A nanobody against the UPF0102 protein A3D77_06570

A lysine sits at one end of a helical face, the only positive charge in a site otherwise made largely of leucines, isoleucines and small polar residues, with a few acids. That site belongs to our target, UPF0102 protein A3D77_06570 from Candidatus Gottesmanbacteria. Every structure and binding effect here is computed, and however believable, none has been measured.

The target sequence: MNSPLLPHNLNLGSIGEEIASSYLQKKGFHIIDKNFRIRGGEIDLIGIWGKILIFIEVKTRIGDTFGPPEEAIDKRKLYHVTKSAEYYKLLHPHLPDTMRIDAVCISLKNDLTLEYINHYENVTG

The starting nanobody: DVQLQESGGGLVQAGGSLRLSCAASGSTSRLFIMGWWRQAPGKEREFVARIILKNDIELADSVKGRFTISIDSAENTLALQMNRLKPEDTAVYYCFALSVGNYWGQGTQVTVSS

Computed backbone of the complex, before any changes:
Amino acid sequence: MNSPLLPHNLNLGSIGEEIASSYLQKKGFHIIDKNFRIRGGEIDLIGIWGKILIFIEVKTRIGDTFGPPEEAIDKRKLYHVTKSAEYYKLLHPHLPDTMRIDAVCISLKNDLTLEYINHYENVTG
Amino acid sequence: DVQLQESGGGLVQAGGSLRLSCAASGSTSRLFIMGWWRQAPGKEREFVARIILKNDIELADSVKGRFTISIDSAENTLALQMNRLKPEDTAVYYCFALSVGNYWGQGTQVTVSS
Repeated sequence: MNSPLLPHNLNLGSIGEEIASSYLQKKGFHIIDKNFRIRGGEIDLIGIWGKILIFIEVKTRIGDTFGPPEEAIDKRKLYHVTKSAEYYKLLHPHLPDTMRIDAVCISLKNDLTLEYINHYENVTG
Repeated sequence: DVQLQESGGGLVQAGGSLRLSCAASGSTSRLFIMGWWRQAPGKEREFVARIILKNDIELADSVKGRFTISIDSAENTLALQMNRLKPEDTAVYYCFALSVGNYWGQGTQVTVSS
């Protein structure tokens, strides 16, 4: 018998962002900002790897009811992340000029054990 | 990597108490979920209790009011206080931690006799 689904006070997005941040840091990323918001968009994680400024969209799912988290990565959302990234760079002109948008997809089983973490580089092109 | 070491299992009469401990070592900077799971002979492993983000506590319905879970954040030590034990609580109890992977202890046997 699997554990019940998330209680209402559990923020799945917050767990996913913590997992993704830790995962990326182990890969050598330096996470410099989280949850950057503007009117019309937001960026879950922002990091630096070498000379590349990387904006990360994090998607997390529990179980298979809504399909894999990769299906939640869509063009409309990536457009908003791109606009937010452009604005972030304007606010921080000292950061690297080479920019990239990545996605981290996290699947948890119903019992909140990890099924997988997948990192997709350069999802806009 | 994270290493988990359980202690405190044993044989106890129904109605008795046991306290399990789990020491986490290694790369313990980001343990997002820590908890206890158990597996009785011939059954699937089942959730018992967990702490999420070192703050939110969840207990399985079958143990609410009898078991208490706690964590010593400074020492990364997870505890499970088990009171009013029943024969159906007999199982191997596993410490679990979630970070960038699933980490399990080797398990400690709890046997509750009638």

Numbering runs sequentially along each chain, without an antibody scheme. The nanobody's CDR1 and CDR3 meet the target helix running through I15, E18, I19, S22, Y23 and K26. CDR2 reaches the target's P7 and L10, while all three CDRs and the framework share the target loop from D111 to L114. Mutations are always in the binder, and each mutant is built from and compared with the incumbent, the best design so far.

Mutant 1. We begin with R30Y/I33V/N102W. R30 rests against the target's S22, near the like charge of its K34; I33 touches L112; and N102 contacts T113 and L114, hydrogen bonding to the latter's backbone. The mutant underperforms badly in silico. It cannot be placed reliably on the target. Losing the asparagine's hydrogen bond may matter, but we cannot separate the three changes.

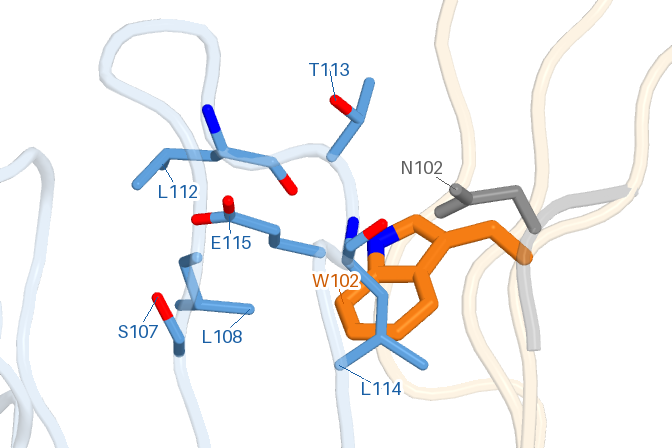
N102W near the target's L112, T113 and L114, overlaid on the earlier pose, with the old side chain gray, the new one orange and target residues blue. In every panel, a dashed line is a polar contact in that particular model; the discussion ignores those that don't recur across predictions.

Mutant 2. S99L changes a CDR3 serine that only grazes the target's I19. The predicted effect is strongly negative. No dependable binding mode emerges, and so slight an original contact does not explain why.

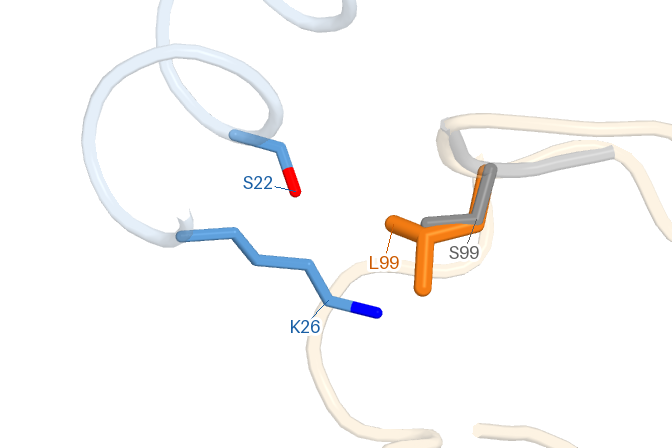
S99L beside the target's S22 and K26.

Mutant 3. I52W replaces a CDR2 isoleucine nestled against the target's L10 and I15. In silico, it underperforms by a wide margin. The pose becomes uncertain, perhaps because a rigid indole fits poorly where a compact, branched side chain sits.

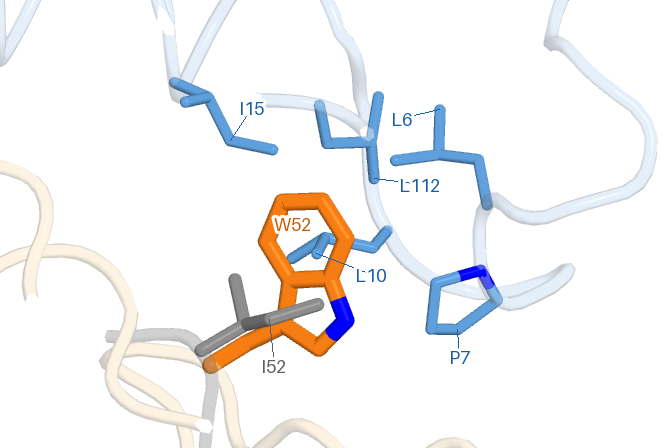
I52W among the target's P7, L10, I15 and L112.

Mutant 4. Next comes I33V/L98E/V100A. I33 touches the target's L112, L98 its L114, and V100 its S22, Y23 and K26. The predicted effect is large and negative, with no trustworthy complex. Two side chains shrink and a carboxylate replaces a leucine facing another leucine, so lost hydrophobic contact is a plausible cause.

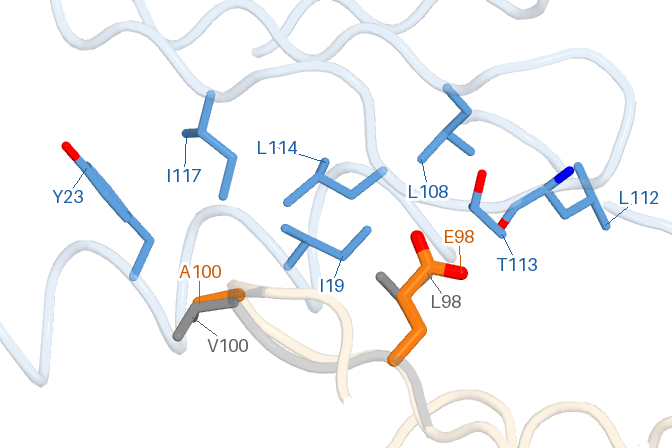
L98E and V100A, overlaid on the earlier pose, near the target's I19, Y23 and L114.

Mutant 5. E58Y alters the CDR2 glutamate lying against the target's P7. This one underperforms in silico. The tyrosine contacts P4 instead, and the binder's R50 loses both its hydrogen bond to the D111 backbone and its contact with L112. The ring seems to gain a peripheral contact at the expense of a central one.

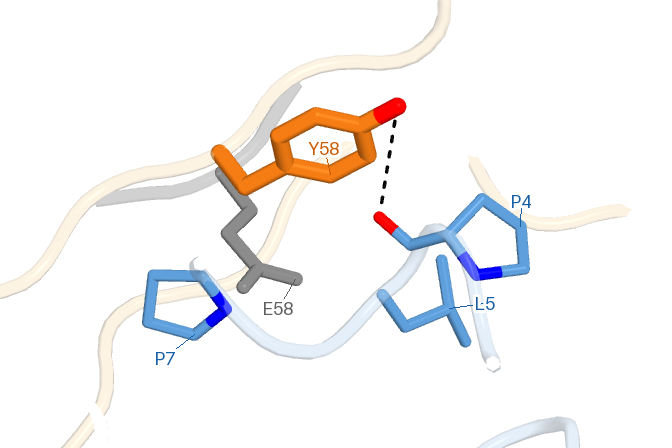
E58Y with the target's P4, L5 and P7.

Mutant 6. I33L/E58L puts leucines at the positions touching the target's L112 and P7, respectively. The predicted effect is sharply negative. L33 keeps L112, but L58 turns to the target's L5, as do the binder's F47 and R50, while its D56 picks up P7. R50 abandons D111 and L112, and I52 loses I15. Again, contacts with the target's N-terminal stretch appear a poor substitute.

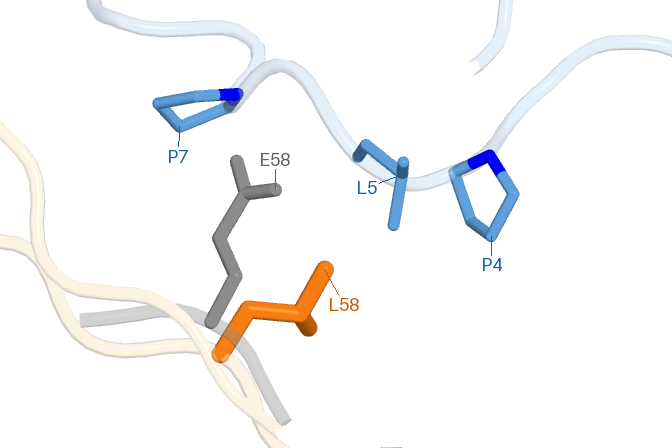
E58L with the target's P4, L5 and P7.

Mutant 7. In F96S/V100H, the outgoing phenylalanine lies against the target's T113, and the valine against S22, Y23 and K26. The pair underperforms heavily in silico and finds no convincing pose. Serine may leave T113 uncovered, though the histidine could be equally responsible.

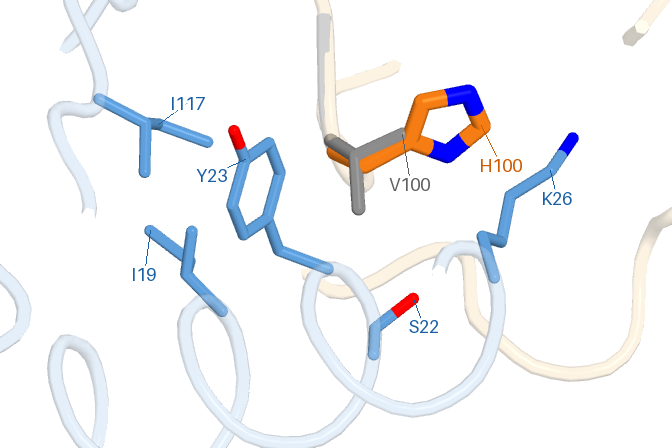
V100H facing the target's S22, Y23 and K26.

Mutant 8. L98W enlarges the CDR3 residue touching the target's L114. Here the predicted effect is very negative, and the docking is unreliable. Tryptophan is hydrophobic too, so size or shape is the likelier problem.

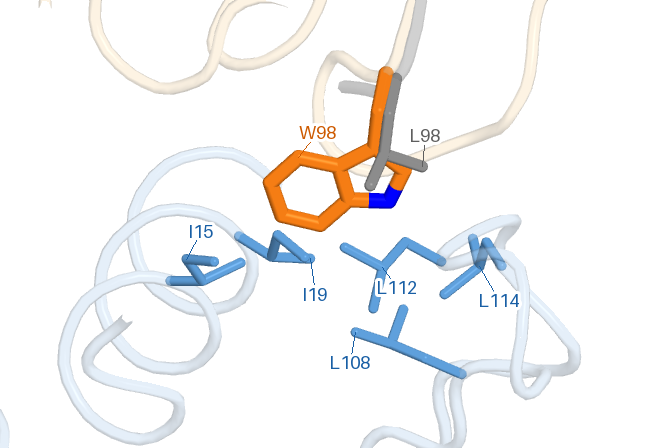
L98W, overlaid on the earlier pose, among the target's I19, L108, L112 and L114.

Mutant 9. E58R/S99R introduces arginines where the binder contacts the target's P7 and brushes its I19. It underperforms severely in silico. No credible complex forms. Added positive charge, some of it potentially near the target's K26, may be unwelcome.

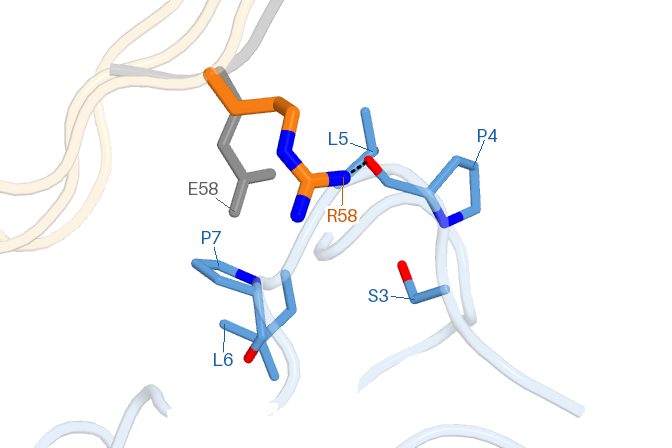
E58R alongside the target's S3 to P7.

Mutant 10. Now consider F32W/D56E/N102P. F32 covers the target's E18, I19 and S22; D56 skims N9; and N102 meets T113 and hydrogen bonds to L114. The predicted effect is steeply negative, leaving the pose unresolved. Proline cannot donate a hydrogen bond and tryptophan could crowd the helix, but neither is tested alone.

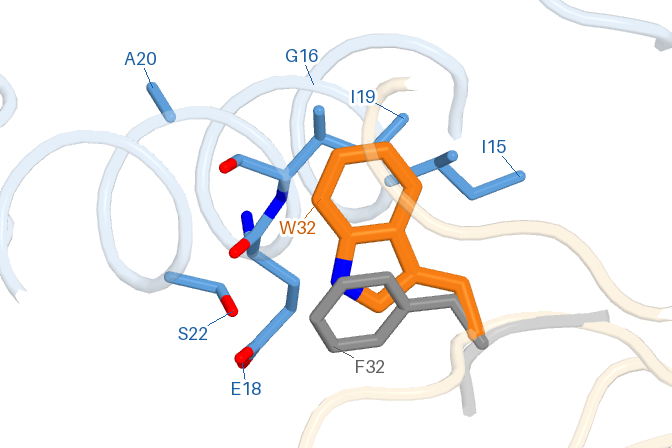
F32W, overlaid on the earlier pose, by the target's E18, I19 and S22.

Mutant 11. F32H/I52T changes the ring over the target's E18, I19 and S22, along with the isoleucine against L10 and I15. In silico, this mutant greatly underperforms. Its placement is uncertain. Both mutations add polarity, and threonine may cover that greasy pair poorly, although the blame cannot be assigned.

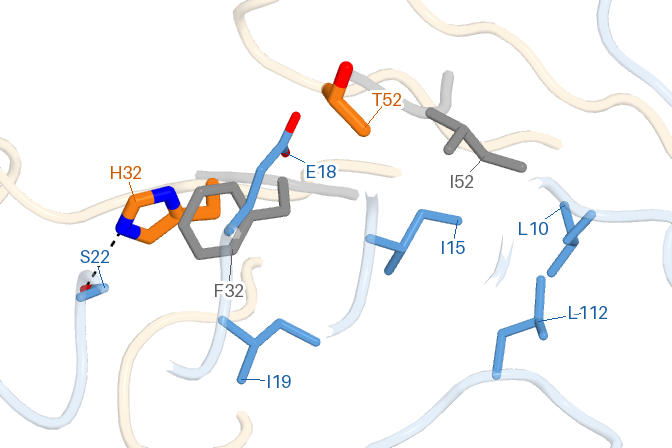
F32H and I52T with the target's L10, I15, E18, I19 and S22.

Mutant 12. I52Y/V100Y places tyrosines at the contact with the target's L10 and I15 and the contact with its S22, Y23 and K26. The predicted effect is markedly negative. Y100 keeps the valine's partners, while Y52 touches P7, L10 and L112 but not I15. Meanwhile the binder's F32 loses I19 and its L98 loses L114, suggesting that the rings prop the surfaces apart.

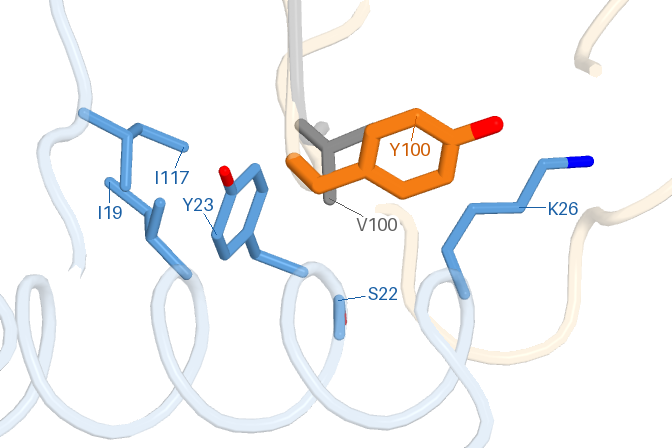
V100Y against the target's S22, Y23 and K26.

Mutant 13. S27E/I33P is in CDR1, where S27 has no lasting target contact and I33 touches L112. It underperforms in silico. E27 forms a salt bridge with the target's K26 and the binder's L98 gains I19, but P33 leaves L112, and F32 loses its hold on the helix. Proline may reshape the loop, costing more than the bridge returns.

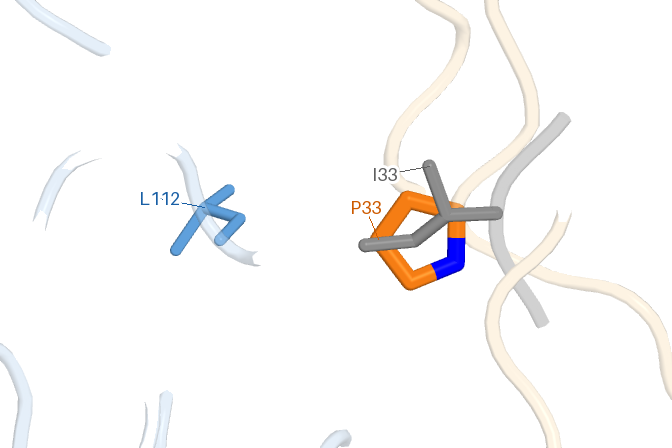
I33P near the target's L112.

Mutant 14. G101E adds a side chain to a CDR3 position that just brushes the target's L114. The predicted effect is positive, and this becomes the incumbent. E101 also only brushes L114, so the contacts offer no explanation. A less flexible loop or a more favorable charge is possible.

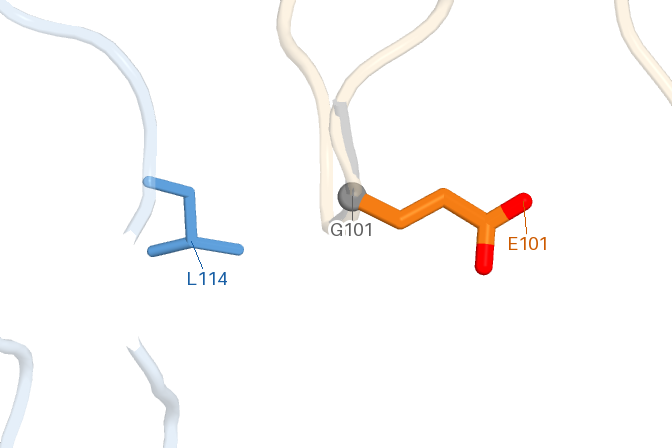
G101E near the target's L114.

Mutant 15. On that background comes T28I/F32H. T28 makes no sustained target contact, while F32 covers E18, I19 and S22. The mutant outperforms the incumbent in silico, and both mutations carry forward. I28 stays clear of the target. H32 still touches E18 and I19, and now hydrogen bonds to the E18 backbone and S22. The binder's L53 gains E18 and its N102 contacts T113, while V100 loses K26. A polar ring plausibly suits this partly polar surface, though I28 may contribute indirectly. Mutant 11 also had H32, so its poor showing may reflect I52T or the different background.

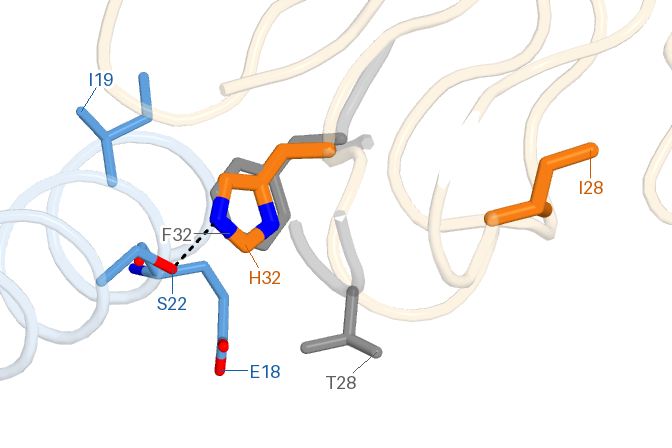
F32H and T28I, with the target's E18, I19 and S22.

Mutant 16. In E58Q/S99L/V100D, the glutamate touches the target's P7, the serine grazes I19 and S22, and the valine meets S22 and Y23. The predicted effect is positive, and all three are kept. Q58 retains P7, L99 settles against S22, and D100 keeps the valine's contacts while forming a salt bridge with K26. The binder's E101 now bridges to K26 too, W37 hydrogen bonds to D111, and W104 meets T113 as N102 lets it go. Charge pairing is a likely contributor, but no mutation is isolated. S99L fared very poorly alone, so its effect appears to depend on context.

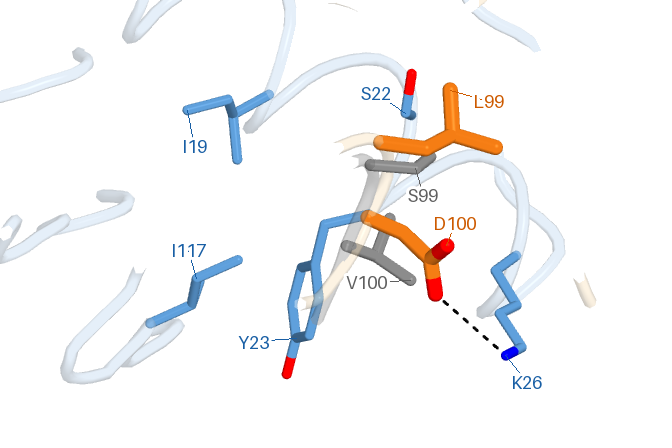
V100D and S99L with the target's S22, Y23 and K26.

The best design overall is this last mutant, carrying T28I/F32H/E58Q/S99L/V100D/G101E. It far outperforms the start in silico, and its interface is predicted with confidence.

Its sequence: DVQLQESGGGLVQAGGSLRLSCAASGSISRLHIMGWWRQAPGKEREFVARIILKNDIQLADSVKGRFTISIDSAENTLALQMNRLKPEDTAVYYCFALLDENYWGQGTQVTVSS

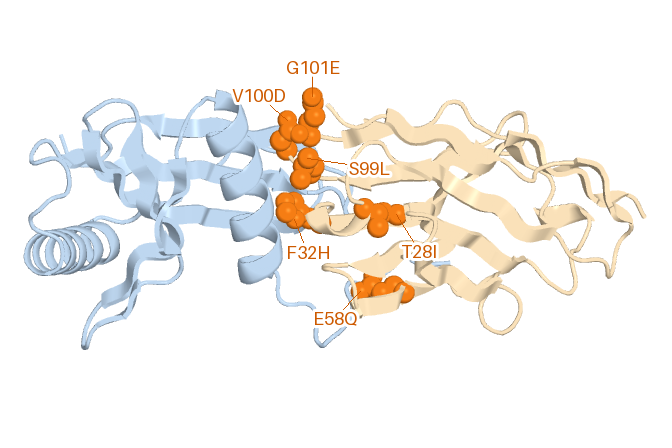
The whole final complex, with the target pale blue, the binder pale orange and side chains that differ from the start as orange spheres.

So what does this target want? The predictions favor acids around its K26, supplied here by the binder's D100, E101 and D1, and a ring that can hydrogen bond, H32, over its E18, I19 and S22. They favor medium-sized aliphatic residues on the greasy patches: I52 against the target's L10 and I15, L53 along the helix, and L98 against I19 and L114. On the target's D111 to L114 loop, they favor keeping the hydrogen bonds from the binder's W37, R50 and N102, with F96 and W104 against T113. At binder position 58, glutamate or glutamine preserves the P7 contact.

The predictions disfavor tryptophan at binder positions 52 and 98, and tyrosine or leucine at 58 where it accompanies R50 leaving D111. Prolines at 33 or 102 and added arginines also merit caution, though they appear only in combinations. Even a new salt bridge to K26 is not predicted to pay when the hold on the neighboring helix surface is lost.